The target is a DUF2383 domain-containing protein from Rhodobacterales.

Target sequence: MSQRLNNLNTIVAVLKSGAEFYRKASRATGKTELESLFIEHAELREKVAVELSELIDEAGHEPAEASTVEQGRAHLTRIGTIFNDRDDTLVSGLEEHEDRTLAAFREAIQHRDNERDKPMLESYMQMFQHSHDKMRALKQAA

Starting nanobody binder (both chains are numbered sequentially): EVQLVESGGGVVQPGGSLRLSCVASRIIKRLFTMAWYRQTPGNQRDWLATIIVGDYTRYADSVKGRFTVSRDNAKNTVYLQMNSLRPEDTALYYCRDLIRDYWGQGTLVTVSS

Predicted structure:
């Protein structure tokens, strides 16, 4: 698999784990407002992961599964909700995952093998930057 | 094989409006992230607008507020609504599938009195 496709597959893995994290968080919060917000963020990630996965599949390669490292971080966040303020812990963990999501996009955008992908990746990154800013604002207001 | 076909170009007076269409062929089973570009003679293609999943849109500063990109997934079609047209909007307009890197053939827009 080319370096171009490897970089896109790294993004797929981060998006799938982020979607799983958001869906788990939606079931863990007791607030309807946060539940709806988390589901919306999960759905957005799932849709982008589908688009990139179909590109990788059409190129004859297997799309990535959710990131094992990010799944481990989500599990530790859930353990933290037992001992801490559940919603503040969930928001902090999700905001940190948003940072890593944006980092994965920036890494691909900077790579010479992804030059043809830059217009697409920049558009996705702008959309996810708005998501990151919203989660950061929730974290700071808590 | 032709994957994207633009239409709706023509001659319009300054201040007028046009709606461009970009129809994706059967080989493109569903629309992904799509964009509109334009090109004047002797110049590179200029990015104008992008529409992505969840109908999130981005616009170049030169067309923000005047142009609107939208799509109809049931018709496998992307639109560019162009309002308040000016002579400098005269160009060949292209749609592009940003994921697969397909381009249409272009549709000509001429803004003149």
């Amino acid at each position: 698999m080319s370096q171009r496709l490897n970089n896109l597959n790294t993004i797929v893995a981060v998006l799938k784990s982020g979607a799983e994290f958001y869906r788990k968080a939606s079931r863990a919060t007791g607030k309807t407002e946060l539940e709806s917000l988390f589901i919306e963020h999960a759905e957005l990630r799932e849709k982008v992961a589908v688009e990139l996965s179909e590109l990788i599949d059409e190129a004859g390669h297997e799309p990535a599964e959710a990131s094992t490292v990010e799944q481990g971080r989500a599990h530790l966040t859930r353990i933290g909700t037992i001992f801490n303020d559940r919603d503040d812990t969930l928001v902090s963990g999700l905001e940190e995952h948003e940072d890593r999501t944006l980092a994965a996009f920036r890494e691909a955008i900077q790579h010479r093998d992804n030059e043809r992908d830059k217009p697409m990746l920049e558009s996705y990154m702008q959309m996810f930057q708005h998501s990151h800013d919203k989660m950061r604002a929730l974290k700071q207001a808590a | 094989e032709v994957q994207l076909v633009e239409s709706g170009g023509g001659v319009v007076q300054p201040g007028g409006s046009l709606r461009l269409s970009c129809v994706a062929s059967r080989i493109i089973k569903r629309l992904f992230t799509m964009a509109w570009y334009r090109q004047t003679p002797g110049n590179q293609r200029d990015w104008l607008a992008t529409i992505i999943v969840g109908d999130y849109t981005r616009y170049a500063d030169s067309v923000k507020g005047r142009f609107t990109v939208s799509r109809d997934n049931a018709k496998n079609t992307v639109y560019l609504q162009m309002n308040s047209l000016r002579p400098e909007d005269t160009a060949l307009y292209y749609c592009r599938d940003l994921i697969r890197d397909y381009w249409g053939q272009g549709t000509l827009v001429t803004v003149s009195s």

All structures and binding effects here are computed predictions, not measurements.

## Mutant 1

Would V53R with Y56T hurt how this binder sticks to the target?

Prediction: Yes, it should hurt. In CDR2, R53 trades packing against target K47 for contacts with V50 and E51 and a salt bridge to E54. The small T56 hydrogen-bonds to target K47 but gives up Q126 and M127, a loss that may outweigh the gains.

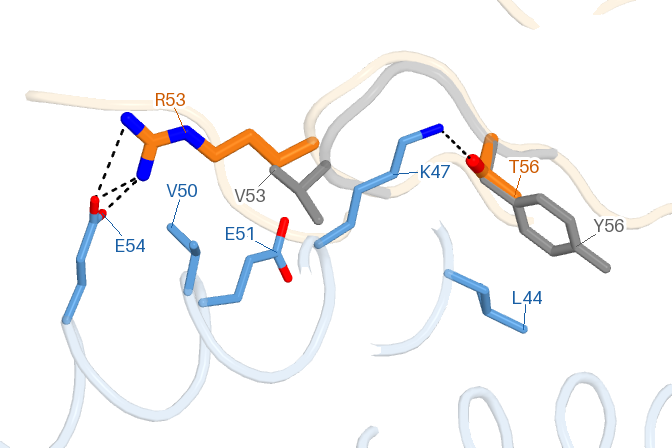
V53R and Y56T near target K47, E51 and E54, with the old binder laid onto the new pose (old side chains gray, new orange, target blue). These views use one predicted model apiece and draw its polar contacts as dashes; the description keeps to bonds found in a majority of the models.

## Mutant 2

If we make R30N and T33V, do we lose affinity?

Prediction: Yes, modelled affinity falls. These CDR1 replacements remove the charge that pairs with target E54 and the hydroxyl suited to bonding with E51 and Y124. The mutant cannot be placed reliably, so its contacts are unknown.

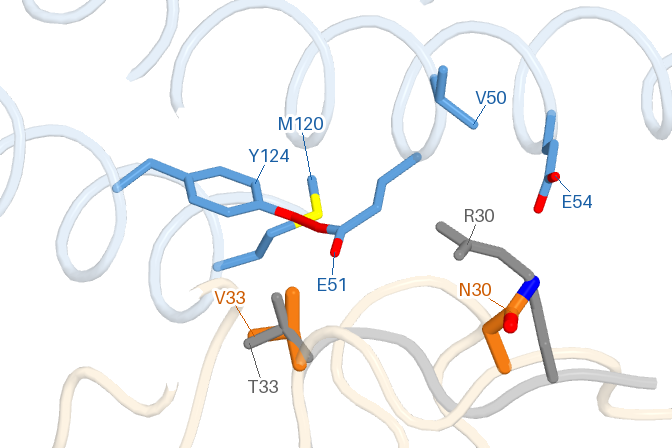
R30N and T33V near target E51, E54 and Y124.

## Mutant 3

For binding, is T33A with R58E an upgrade or a downgrade?

Prediction: A large downgrade, with no dependable bound structure. Alanine lacks threonine's hydroxyl, while glutamate reverses the charge of a CDR2 residue that hydrogen-bonds to target S123 and Q126. Repulsion from nearby target E122 may contribute.

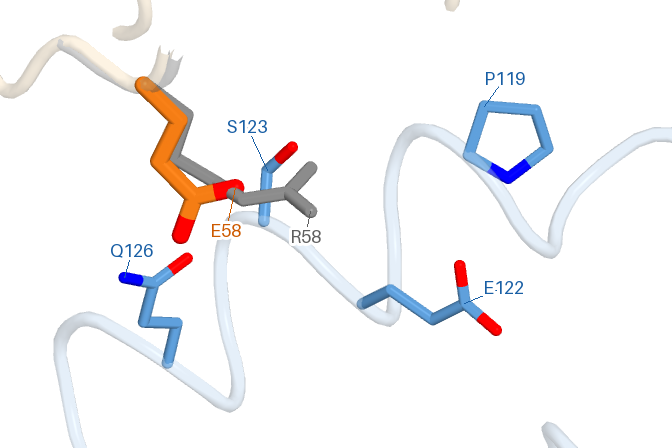
R58E laid onto the earlier pose, near target E122, S123 and Q126.

## Mutant 4

Would T33R with Y56F weaken binding?

Prediction: Yes, severely, and the binder's placement becomes uncertain. Arginine may be too long for threonine's spot by target E51 and Y124, and phenylalanine cannot keep tyrosine's hydrogen bond to target Q126.

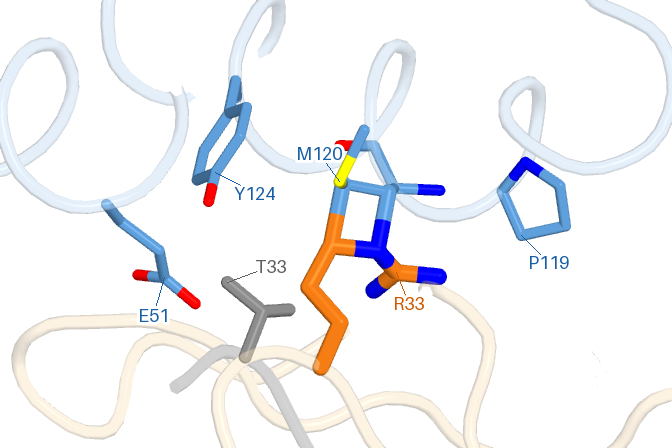
T33R near target E51, M120 and Y124.

## Mutant 5

Do T33I and T50R cost us affinity?

Prediction: Yes, a steep drop is expected. No trustworthy complex emerges, but isoleucine removes a hydrogen-bonding group, and arginine may crowd a CDR2 site where T50 only grazes target S123.

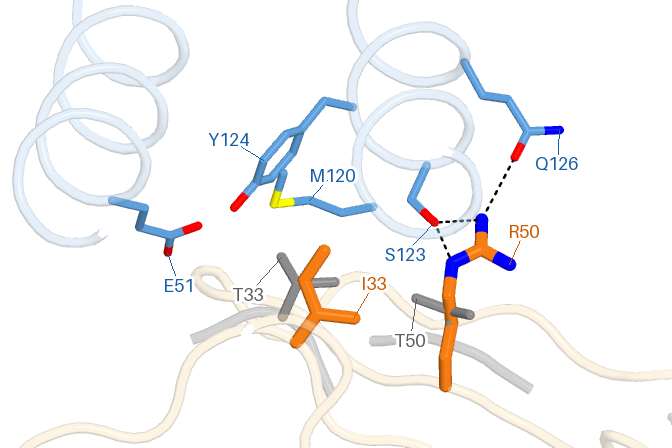
T33I and T50R near target E51, S123 and Y124.

## Mutant 6

Is R58Y with D101E a step up or down for binding?

Prediction: A long step down. A rigid ring may fit target S123 and Q126 less well than flexible arginine, while D101 in CDR3 has only a faint contact with target R116 to lose. Without a reliable structure, the cause stays open.

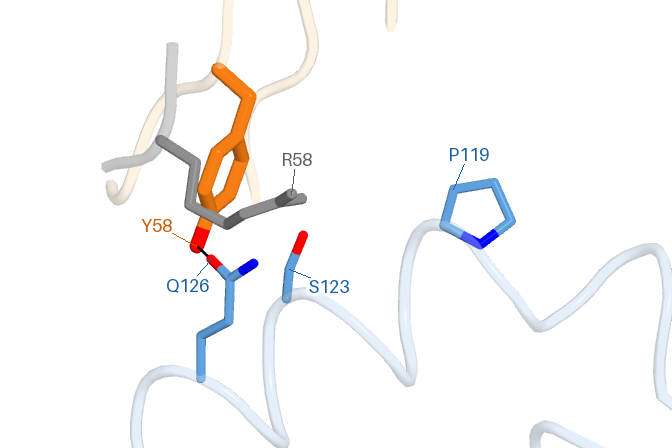
R58Y near target P119, S123 and Q126.

## Mutant 7

Would F32Y with Y56Q loosen the binder's hold?

Prediction: Yes, it should. Y32 still lies against target E51 and E54 and adds a hydrogen bond to E54. However, Q56 loses target Q126 and scarcely reaches M127, and binder T33 loses its hydrogen bonds, probably outweighing that gain.

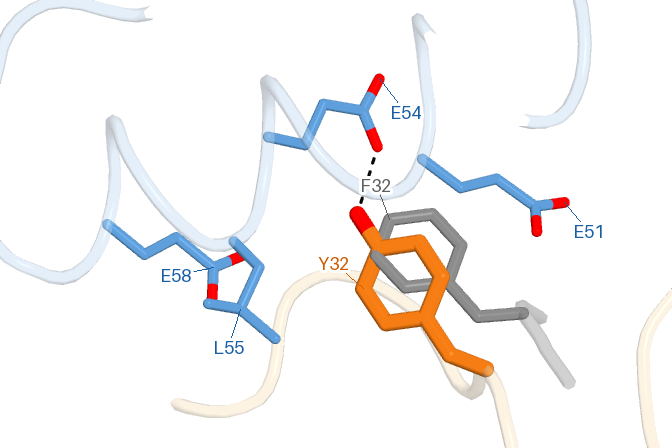
F32Y near target E51 and E54.

## Mutant 8

If we make T50I and R100P, does affinity drop?

Prediction: Yes, it is expected to. I50 adds packing against target P119 and S123, but proline removes CDR3's salt bridge to target E58 and may constrain the loop.

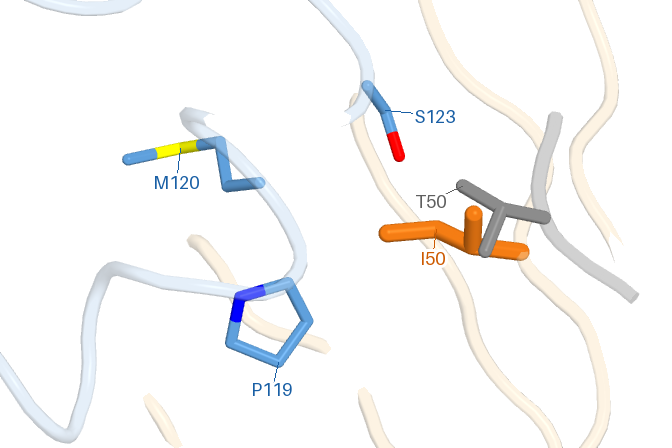
T50I near target P119 and S123.

## Mutant 9

Is L31H with I52F an upgrade or a downgrade?

Prediction: A downgrade. H31 merely brushes the target, where leucine has no stable contact, and F52 meets the same target residues as isoleucine: S123, Y124 and M127. Binder R58 loses its hydrogen bond to target Q126, but the contacts otherwise explain little.

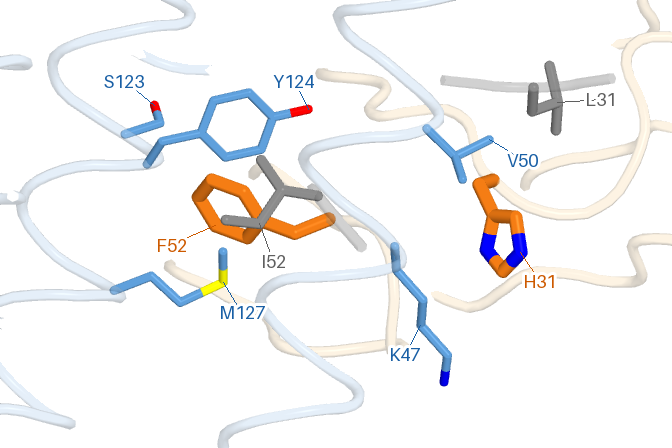
L31H and I52F near target K47, Y124 and M127.

## Mutant 10

Would I99Y with D101F hurt binding?

Prediction: No, likely no real effect. Y99 keeps isoleucine's packing partners and hydrogen-bonds to target E51 and Y124, while F101 rests against target R4 and R116. Possibly offsetting this, binder T33 loses its bond to target E51, and binder R96 sits near the like-charged target R116.

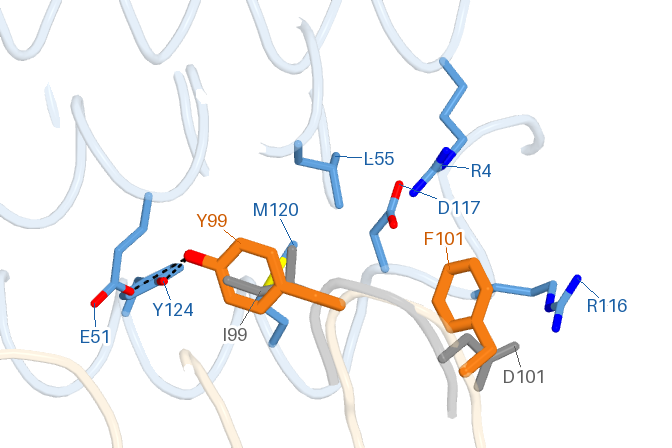
I99Y and D101F near target R4, E51, R116 and Y124.

## Mutant 11

Do we lose affinity with R30K and R100Y?

Prediction: No, modelled affinity is about the same. The salt bridges to target E54 and E58 disappear, but Y100 hydrogen-bonds to the first and lies against the second. That may compensate, along with a new bridge from binder R58 to target E122. The starting sequence remains the working design.

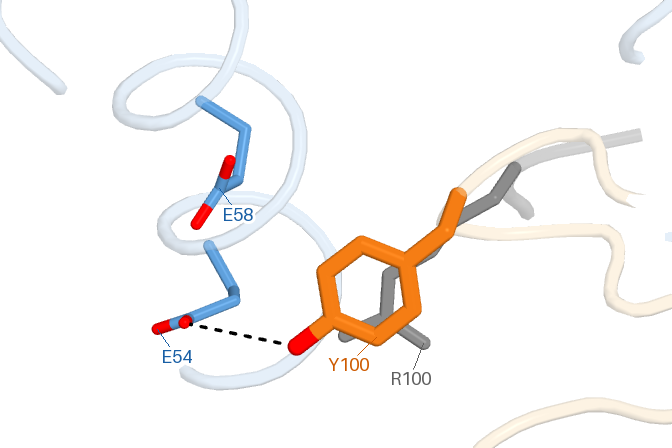
R100Y near target E54 and E58.

## Mutant 12

For binding, is F32H with R58Q an upgrade or a downgrade?

Prediction: An upgrade. H32 preserves ring packing against target E51 and E54 and adds a hydrogen bond to E54, plausibly suiting this acidic patch. Q58 stays against target S123 and Q126, bonding to the S123 backbone. Either could be responsible, and both enter the working design.

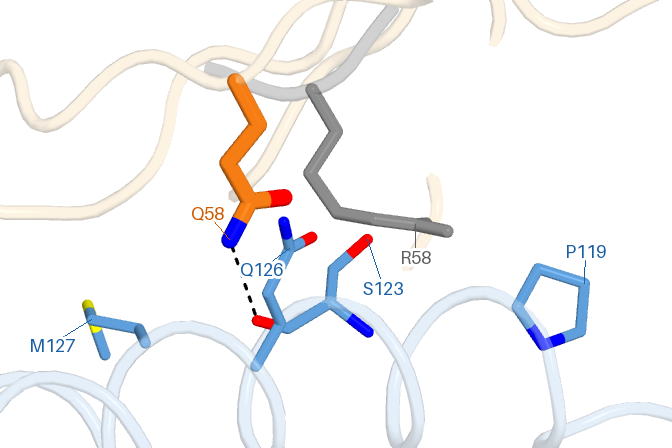
R58Q near target S123 and Q126.

## Mutant 13

Would R30Q with L98I hurt how the binder sticks?

Prediction: Yes, badly, leaving no convincing bound arrangement. Glutamine cannot form arginine's salt bridge to target E54, and isoleucine's earlier branching may spoil leucine's fit against target P119 and M120.

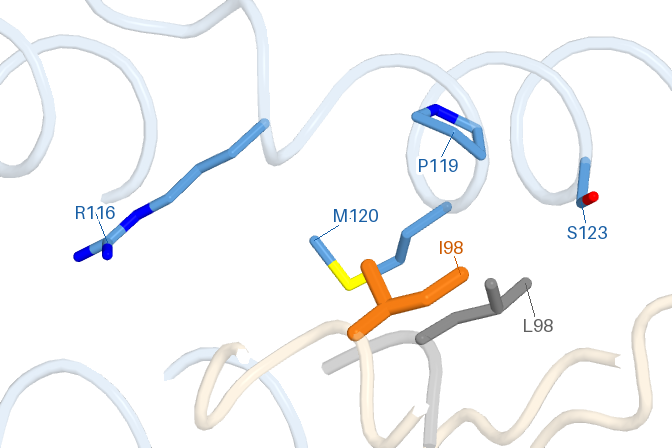
L98I near target P119 and M120.

## Mutant 14

If we make H32Y and T33L, do we lose affinity?

Prediction: No, we should gain it. Y32 leaves target E54 to lie against K47 and E51. L33 exchanges hydrogen bonds to target E51 for packing against M120, S123 and Y124, a largely nonpolar patch that may welcome leucine. Binder R30 also gains a salt bridge to target E51, and binder Y56 reaches target H130. Both replacements join the working design.

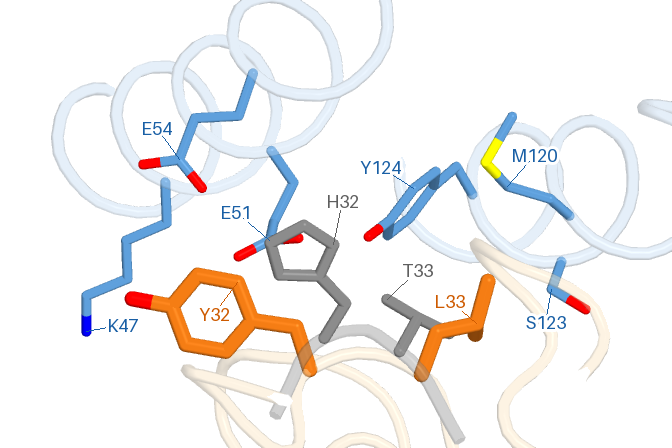
H32Y and T33L near target K47, E51, M120 and Y124.

## Mutant 15

Is L33N with I99T a step up or down for binding?

Prediction: A step up. Asparagine, close to leucine in size but polar, stays against target Y124 and hydrogen-bonds to S123 and the M120 backbone. T99 keeps target M120 and swaps E51 for L55, while binder L98 gains packing against target P119 and M120. The new bonds may help, though neither replacement is tested alone. Both are carried forward.

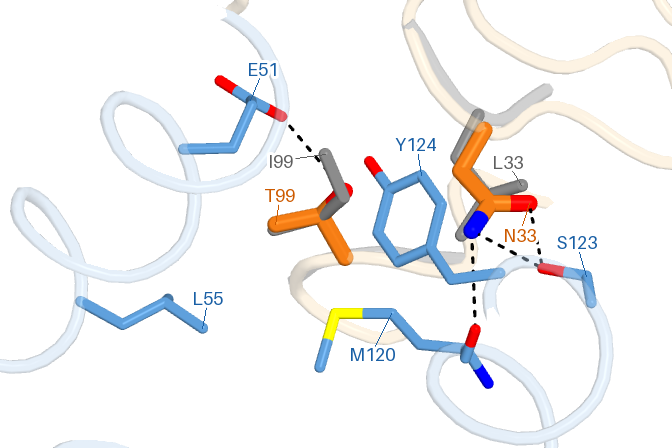
L33N and I99T near target L55, M120, S123 and Y124.

## Mutant 16

Would Y56L with R100L weaken binding?

Prediction: Yes, greatly. L56 keeps target L44 but loses M127 and H130. L100 has no lasting contact, forfeiting salt bridges to target E54 and E58 and packing against L55. Leucine seems a poor substitute for a broad ring, a long charged arm, or both.

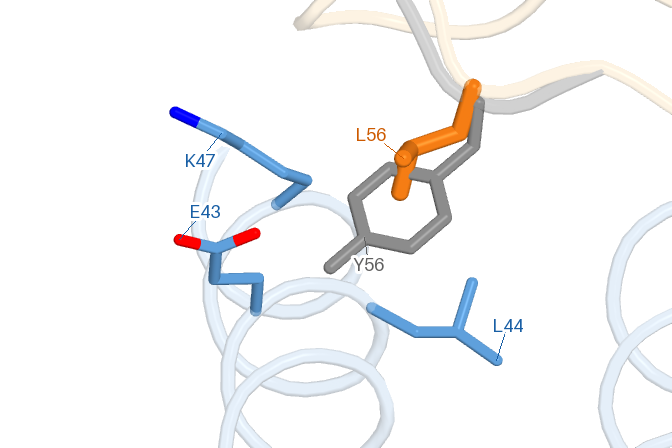
Y56L near target L44 and K47, with the old binder laid onto the new pose.

## Mutant 17

Do Y32F and N33A cost us affinity?

Prediction: Yes, computed affinity falls. F32 shifts from target K47 to E54, and tiny A33 loses asparagine's hydrogen bonds to target M120 and S123. Binder R30 and R100 each lose a salt bridge too, suggesting effects beyond the replaced sites.

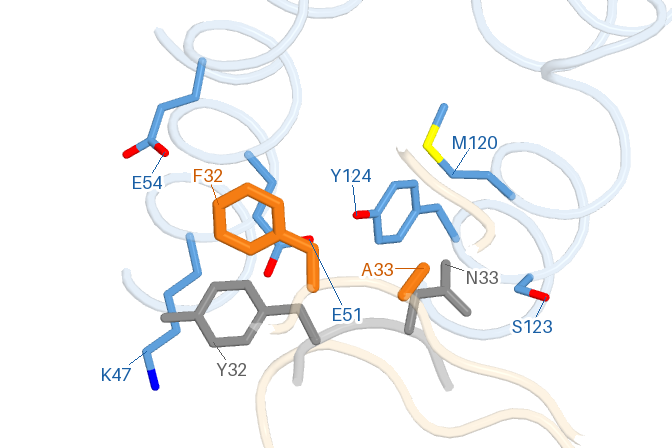
Y32F and N33A near target K47, E54, M120 and S123.

## What this target wants

The best design is mutant 15, which carries F32Y, T33N, R58Q and I99T and is predicted to bind far better than the start.

Final sequence: EVQLVESGGGVVQPGGSLRLSCVASRIIKRLYNMAWYRQTPGNQRDWLATIIVGDYTQYADSVKGRFTVSRDNAKNTVYLQMNSLRPEDTALYYCRDLTRDYWGQGTLVTVSS

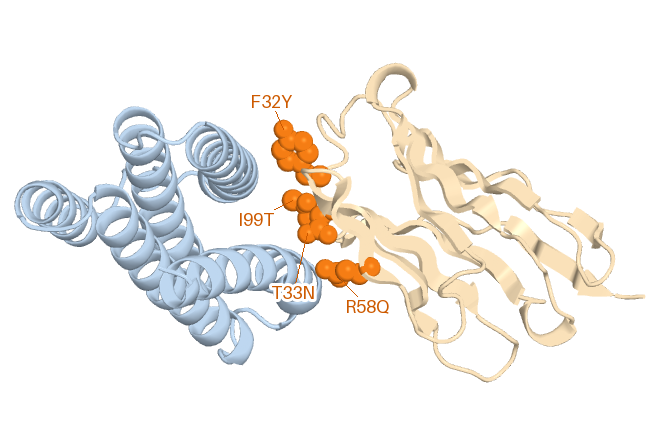
The final complex, with the target pale blue, the binder pale orange and side chains that differ from the start as orange spheres.

On this helical surface, the predictions favor long, positive or hydrogen-bonding side chains facing target E51, E54 and E58. Binder R30 and R100 fill that role, alongside a ring at position 32 against target K47 and E51. At binder position 33, they favor a medium-sized residue reaching target M120, S123 and Y124, with asparagine in the best combination.

Nonpolar contacts carry much of the rest: binder I52, V53 and aromatic Y56 surround target M127, while binder L98 and T99 cover target P119, M120 and L55. Neutral, polar Q58 on the binder bonds to target Q126.

The predictions argue against losing the ring at binder position 56, alanine or arginine at 33, glutamate or tyrosine at 58, and leucine or proline at 100. Because all replacements come in pairs, these single-position preferences remain inferences.